The target is tRNA 2-thiouridine synthesizing protein C from Desulfarculaceae.

Target sequence: MEGIERVCILVNEPQDSWEGLRSTLGLLVENLWGACFFIDTTIELPAEKSEEEFQENLEMLDDLEGECYTNVKANADRFEFLEYLSLEEMVEKIKTYQIIVPF

Starting antibody Fv (H: and L: mark its heavy and light chains, each numbered sequentially; unprefixed residues are the target's): VH: EVQLLQSGAELVRPGALVKLSCKASGFDITKYKMHWVKQRPEQGLEWFGWILLFLDRDIYDPKFQGKASITADTSSNTAYLQLSSLTSEDTAVYYCAGIRRVRLLENYWGQGTSVTVSS VL: DVLMTQTPLSLPVSLGDQASISCRSSQSLINFNGNNLLEWYLQKPGQSPKLLIYKASNRFSGVPDRFSGSGSGTDFTLKISRVEAEDLGVYYCFQSFGRIHTFGGGTKLEIK

The two are predicted to dock like this:
Amino acid sequence: MEGIERVCILVNEPQDSWEGLRSTLGLLVENLWGACFFIDTTIELPAEKSEEEFQENLEMLDDLEGECYTNVKANADRFEFLEYLSLEEMVEKIKTYQIIVPF
Amino acid sequence: EVQLLQSGAELVRPGALVKLSCKASGFDITKYKMHWVKQRPEQGLEWFGWILLFLDRDIYDPKFQGKASITADTSSNTAYLQLSSLTSEDTAVYYCAGIRRVRLLENYWGQGTSVTVSS
Amino acid sequence: DVLMTQTPLSLPVSLGDQASISCRSSQSLINFNGNNLLEWYLQKPGQSPKLLIYKASNRFSGVPDRFSGSGSGTDFTLKISRVEAEDLGVYYCFQSFGRIHTFGGGTKLEIK
């Protein structure tokens, strides 16, 4: 039960961006592996959240040694700590995870 | 200039409640795990738990649940430890620590608060 | 809980000696990215603990290079290559791998 499997969070709808990233951080802060993948989606924030706040969450993810990927270049250009991967690269990386959670 | 300043020494009666404070200067506590650590006279260090406001998370050692409550206040940049139903076993120095993993690890400790429970 | 066993309890030395302190955990401290979540602290008399080593082997900012940490998994060692008077105090290992974090029992470094 301890030594938990690797978990990835998939975000493929713009409105799920905030909660997807926050859920990934929740795993990492308790020493569980989590990575966040933004697949074929733009990033859209709730009305009360700013771009600066989203960037701060990505900074926290980097501080926790987590990973965050997207196959949409505009997302990676928009935010630091959000790495561009082609769709093919992304699929190969996702296959290495034991637990996949769609958001 | 970065520091954690803890509240002053407490002398309290058995059965009482005390609330200790830990005020940060030079950094925003919301992004740090704020830990609390107990040290009884001439004894080792004993970890209680942490709070991380940024993610709305906290963890307690089960041995201290019901005894200890860890909170924090963003507006005052202060973490708190509340101890209830005090006994002589609670006589100790209590430390707070702020820990964050950035590119380089940040690890700050308060000076400690002495709590004495009169028998 | 992860049990942390520290030896020796007391380590008398002469200034300039090498000192070696052992810490053993009841389970592996290696997290998902291969890092050992093991720290070493020094508490000098009347002071709060000060971090020396994190991730088993990384010296914290401002810590002299005479301090070194080694080991992995369950067995860890702190070495001081040449003990100075300012190094005296109690050394603790600390694990942050488990949800419940634990300190070792401490090793008092003192002059013979």

All structures and binding effects described here come from computational prediction, not from measurement at the bench.

Trial 1 combines H:R57->Y and L:F32->Y. In CDR-H2, H:R57 forms a salt bridge with E30, rests on G26 and hydrogen-bonds to its backbone. In CDR-L1, L:F32 lies against L28, N31, L32 and W33. The pair is predicted to leave the binder about as potent as before, and the starting design remains the running best. H:Y57 packs on V29 and E30 and hydrogen-bonds to E30. L:Y32 keeps W33 and bonds to the E65 backbone, while H:R103 gains a salt bridge with E80. Gains and losses may cancel.

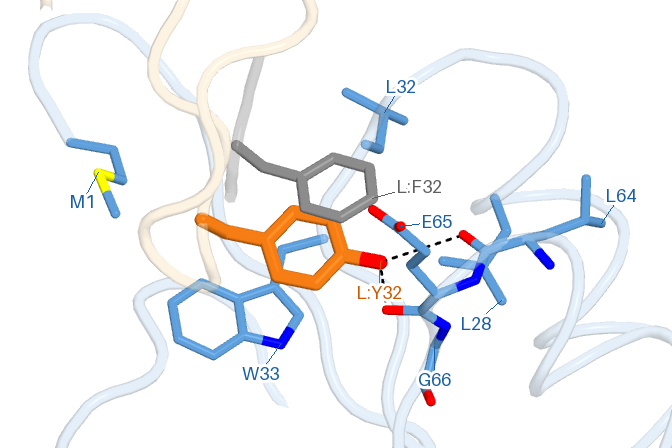
L:F32->Y near L28, W33 and E65, with the old side chain gray, the new one orange and target residues blue. Each close-up shows one of several predicted models, with close polar atoms joined by dashes; the discussion ignores those that don't recur across predictions.

Trial 2 makes H:W50->V, H:F54->V and H:R100->G. H:W50 touches V29, and H:F54 lies on E56, N57 and M60, its backbone bonded to R22. H:R100, in CDR-H3, pairs with E59 and D63. In the model, these substitutions seem to hurt binding badly, and they are dropped. The binder has no reliable placement, so its new contacts are unknown. Removing aromatic bulk and a positive charge together probably costs too much, though the blame cannot be divided.

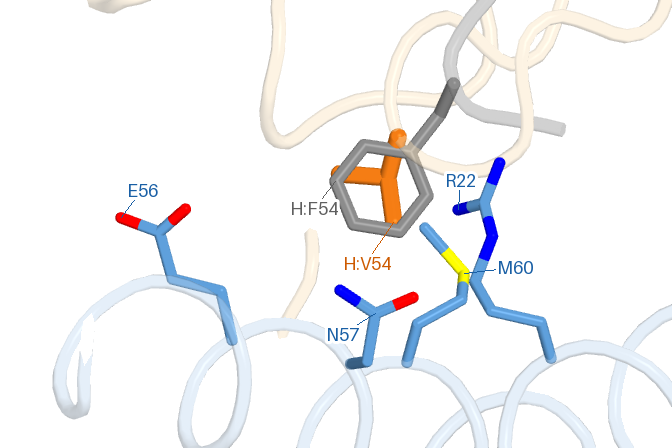
H:F54->V with R22, E56, N57 and M60.

Trial 3 tests H:K33->R and L:N35->H. H:K33, in CDR-H1, hydrogen-bonds to the V29 backbone, and L:N35, in CDR-L1, to E65. With both applied, predicted binding strengthens, giving a new running best. H:R33 now forms a salt bridge with D63, which H:R100 gives up, and L:H35 adds packing to its bond with E65. H:R101 gains a backbone bond to D63 and H:V102 settles on E59 and F81, while H:R57 loses its bond to G26. A closer fit along this acidic stretch may explain the gain, but neither substitution is tested alone.

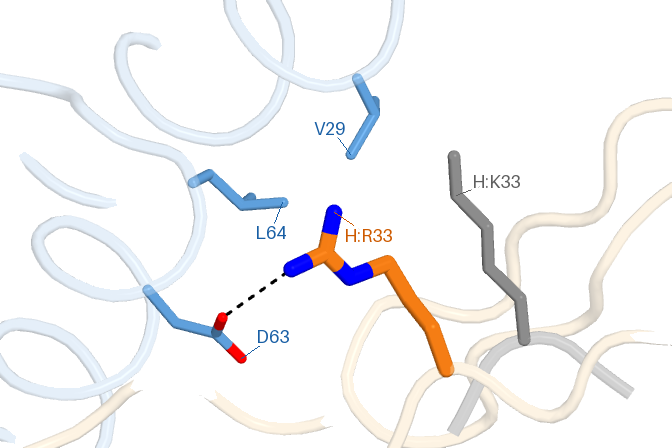
H:K33->R with V29, D63 and L64.

Trial 4 brings H:R101->F, L:F32->M and L:K55->Y. H:R101 bonds to D63 through its backbone, L:F32 now rests on R6 and W33, and L:K55, in CDR-L2, pairs with E65. The variant is likely a poorer binder than the running best, according to the prediction, and is set aside. The binder shifts position. L:M32 touches I4, R6 and W33, but H:F101 and L:Y55 only graze D63 and E65. H:R33 loses its salt bridge, and H:L52 and H:L55 leave M60. Replacing positive charges with aromatic rings plausibly suits this acidic surface poorly.

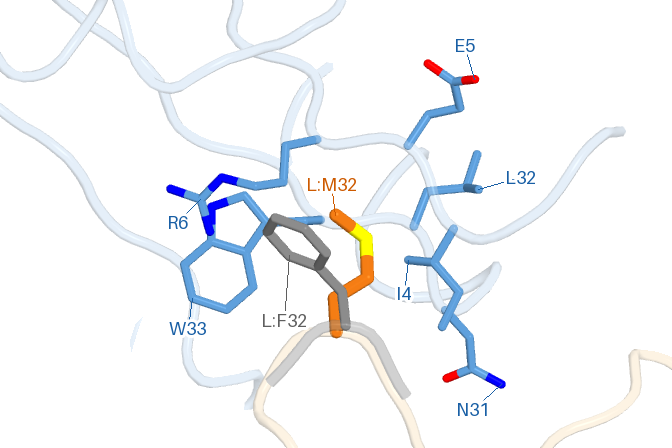
L:F32->M near I4, R6 and W33, with the old binder overlaid on the new pose.

Trial 5 is L:N33->K, at a CDR-L1 residue that hydrogen-bonds to the E65 backbone. The variant shows improved predicted binding and becomes the running best. The lysine forms a salt bridge with D62, lies along E65 and E67, and bonds to the G66 backbone. Its length and positive charge appear well matched to the acidic end of this helix and the loop beyond.

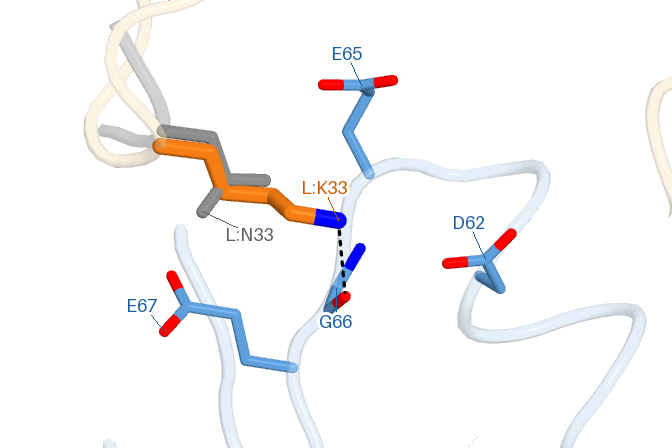
L:N33->K with D62, E65, G66 and E67.

Trial 6 tries H:R57->K. The arginine pairs with E30, packs on V29 and bonds to the V29 backbone. The modelled variant engages the target about as strongly as the running best, which stands. Lysine keeps the packing and the salt bridge, so the lost backbone bond seems to matter little.

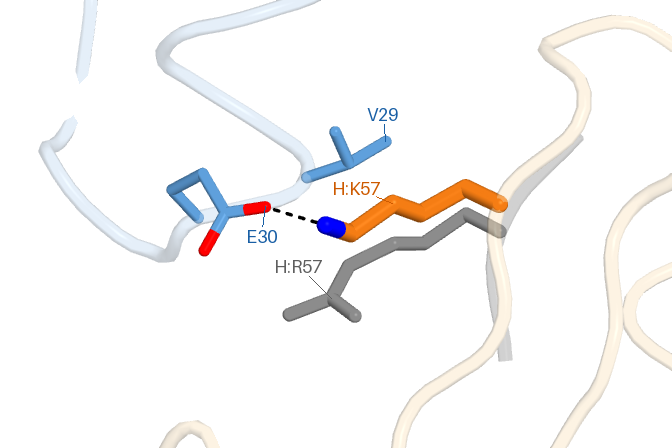
H:R57->K with V29 and E30.

Trial 7 makes L:Q27->Y in CDR-L1, where the glutamine just brushes M1. This is predicted to render the binder neither more nor less potent, and it is not kept. The tyrosine does pack on M1, but a chain terminus is often mobile and may offer little grip.

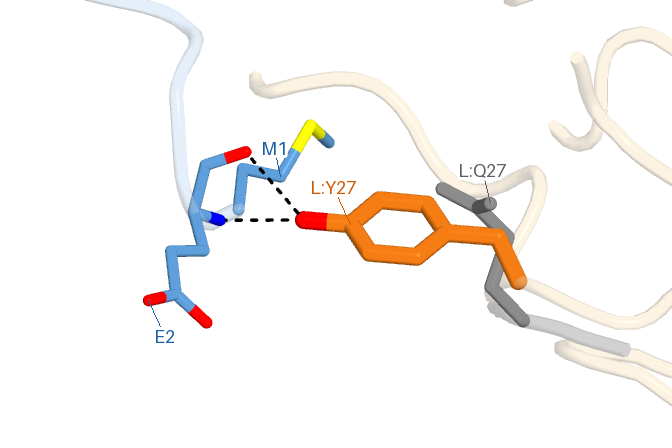
L:Q27->Y with M1 and E2.

Trial 8 is H:V102->M, at a CDR-H3 valine lying against E59 and F81. The substitution seems to hurt modelled binding and is discarded. Methionine keeps E59 but loses F81, and H:L55 comes off V29. The compact, branched valine probably fits here better than a longer, flexible chain.

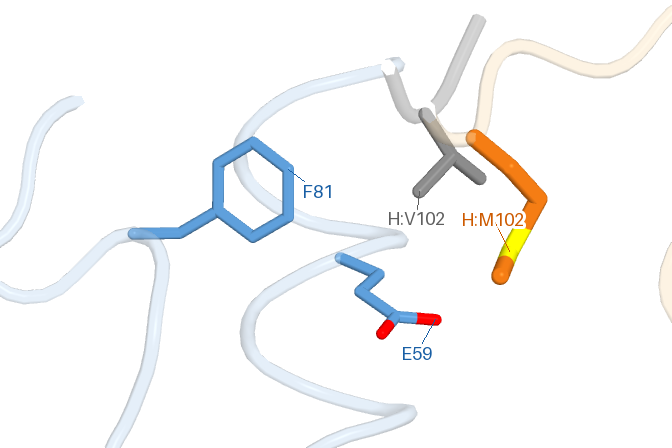
H:V102->M with E59 and F81.

Trial 9 makes H:L55->V in CDR-H2, where the leucine touches L25, V29 and M60. Binding is expected to stay about the same, so leucine is retained. Valine holds L25 and V29 but no longer reaches M60, while H:F54 gains a backbone bond to R22. Either hydrophobic side chain appears adequate.

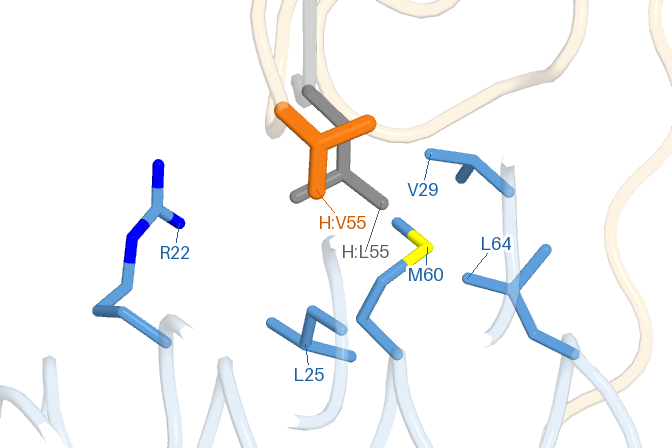
H:L55->V with R22, L25, V29, M60 and L64.

Trial 10 combines H:R57->K, L:F32->P and L:R99->M. H:R57 contacts V29 and E30, L:F32 rests on R6 and W33, and L:R99, in CDR-L3, packs on N31. The prediction makes this a better binder than the running best, and all three are carried forward. H:K57 and L:P32 keep the same partners. L:M99 reaches L28, V29 and L64 as well as N31, to which its backbone bonds, and H:L52 gains L64. H:R57->K was neutral alone, and methionine filling a hydrophobic patch is a plausible explanation, though its effect is not separated from the proline's.

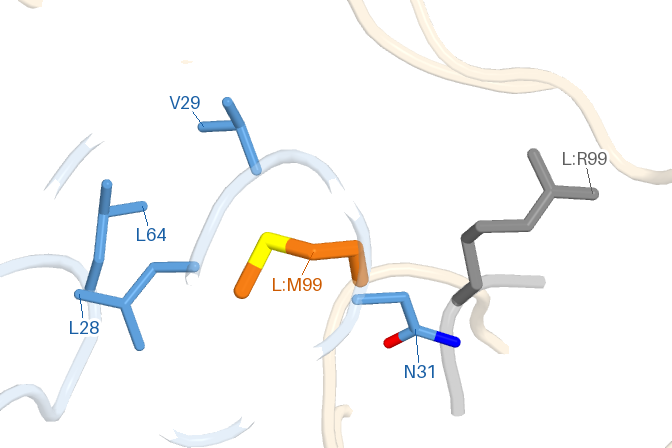
L:R99->M with L28, V29, N31 and L64.

Trial 11 tests H:W50->P, where the tryptophan now makes only faint contact with V29. The variant shows reduced predicted binding and is dropped. Proline has no lasting target contact. H:R33 gains packing on D63 and H:I59 on V29, but H:L52 and H:L55 both lose M60. Tryptophan may support CDR-H2, or proline may distort the strand leading into it.

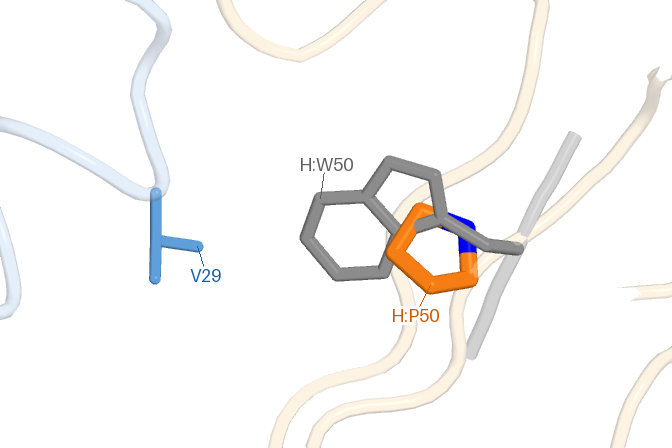
H:W50->P with V29.

Trial 12 is L:G98->T, at a CDR-L3 glycine that skims I4, N31 and W33. The variant is computed to bind about as strongly as the running best, and glycine stays. Threonine packs on I4, and small gains appear elsewhere, but L:M99 exchanges L28 and V29 for E30 and H:L52 leaves L64. The changes seem to offset each other.

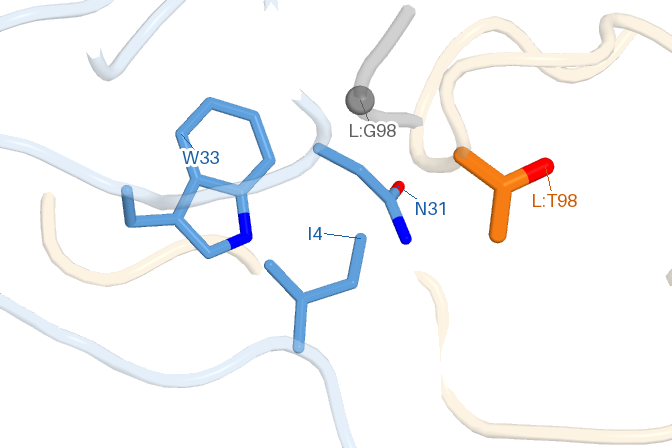
L:G98->T with I4, N31 and W33.

Trial 13 makes H:R103->N in CDR-H3. The arginine forms salt bridges with E59 and E80 and rests on F81. Predicted potency is essentially unchanged, and the running best stands. Asparagine retains only a glancing contact with F81, so the contacts do not explain the result. These salt bridges may be worth little once the cost of shedding water is paid.

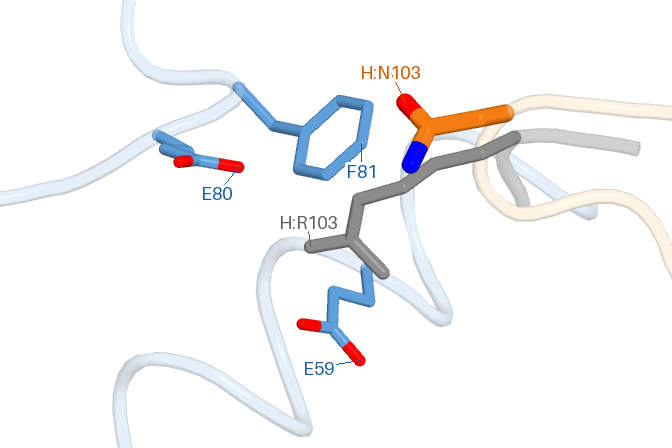
H:R103->N with E59, E80 and F81.

Trial 14 tries L:I100->M in CDR-L3, where the isoleucine scarcely meets N31. It looks binding-neutral in the model and is not adopted. Methionine is just as distant, suggesting that this position contributes little directly.

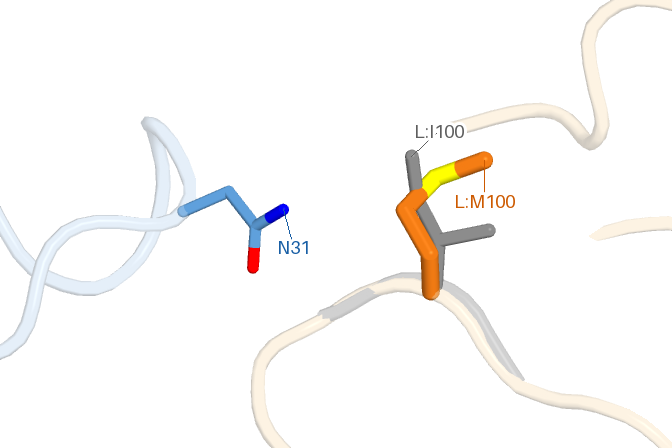
L:I100->M with N31.

Trial 15 pairs L:H35->V with L:M99->D. The histidine packs on and hydrogen-bonds to E65, and the methionine covers L28, V29, N31 and L64. With these applied, predicted binding weakens, so neither is kept. Valine hardly reaches E65, and aspartate touches only N31. L:K33 gives up D62 and G66 for a salt bridge with E65, and L:N31 loses its bond to E65. Both the missing hydrogen-bond donor and a charge beside the hydrophobic patch could be responsible.

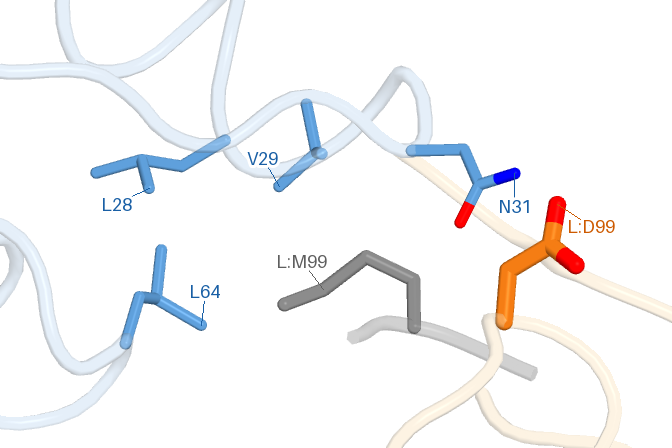
L:M99->D with L28, V29, N31 and L64.

Trial 16 makes L:K33->N and L:M99->Q. The lysine spans D62, E65, G66 and E67, and the methionine sits on L28, V29, N31 and L64. The result is predicted to be a poorer binder than the running best and is set aside. Asparagine bonds to E65 and touches E67 but loses D62 and G66. Glutamine keeps N31 and bonds to the V29 backbone, yet leaves L28 and L64. Undoing trial 5 probably accounts for some of the loss, and reduced hydrophobic packing may add to it.

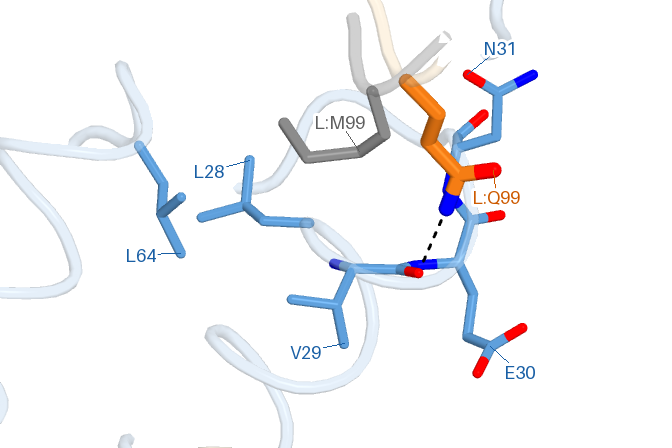
L:M99->Q with L28, V29, E30, N31 and L64.

Trial 17 is H:R101->D. The arginine pairs with D62 and bonds to D63 through its backbone. The variant shows roughly unchanged predicted binding, and arginine is retained. Aspartate preserves the backbone bond but loses the salt bridge and places a negative charge near E65. The contacts do not explain this tolerance, although the backbone may matter more here than the side chain.

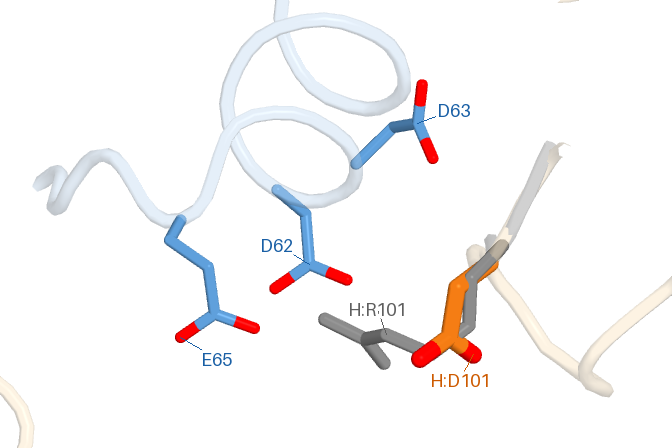
H:R101->D with D62, D63 and E65.

The overall best is the design from trial 10, carrying H:K33->R, H:R57->K, L:F32->P, L:N33->K, L:N35->H and L:R99->M. It is predicted to bind far better than the starting design, with a confidently modelled interface.

Final sequence: VH: EVQLLQSGAELVRPGALVKLSCKASGFDITKYRMHWVKQRPEQGLEWFGWILLFLDKDIYDPKFQGKASITADTSSNTAYLQLSSLTSEDTAVYYCAGIRRVRLLENYWGQGTSVTVSS VL: DVLMTQTPLSLPVSLGDQASISCRSSQSLINPKGHNLLEWYLQKPGQSPKLLIYKASNRFSGVPDRFSGSGSGTDFTLKISRVEAEDLGVYYCFQSFGMIHTFGGGTKLEIK

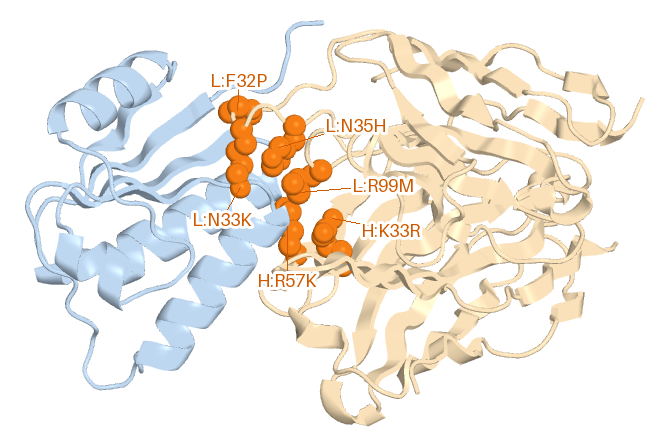
The whole final complex, with the target pale blue, the binder pale orange and side chains that differ from the start as orange spheres.

The predictions favor positive charges and hydrogen-bond donors facing the acidic stretch from E56 to E67. The clearest case is L:K33 reaching D62. H:R33 at D63, H:R100 at E59, and L:H35 and L:K55 at E65 fit the same pattern, though they were changed only in combinations. Not every salt bridge counts, since H:R101 and H:R103 can each be replaced at little predicted cost.

They also favor hydrophobic side chains on the neighboring helix surfaces: L:M99 on L28, V29 and L64, H:L52 and H:F54 on M60, and leucine or valine at H:55 on L25. A compact valine suits H:102 beside F81, and either lysine or arginine at H:57 serves E30.

The modelled results argue against proline at H:50, methionine at H:102, and stripping several aromatic or positive side chains at once. Polar residues at L:99 also look unfavorable, though they were tried only alongside other changes. Extra contact with M1 or I4 brings no predicted gain.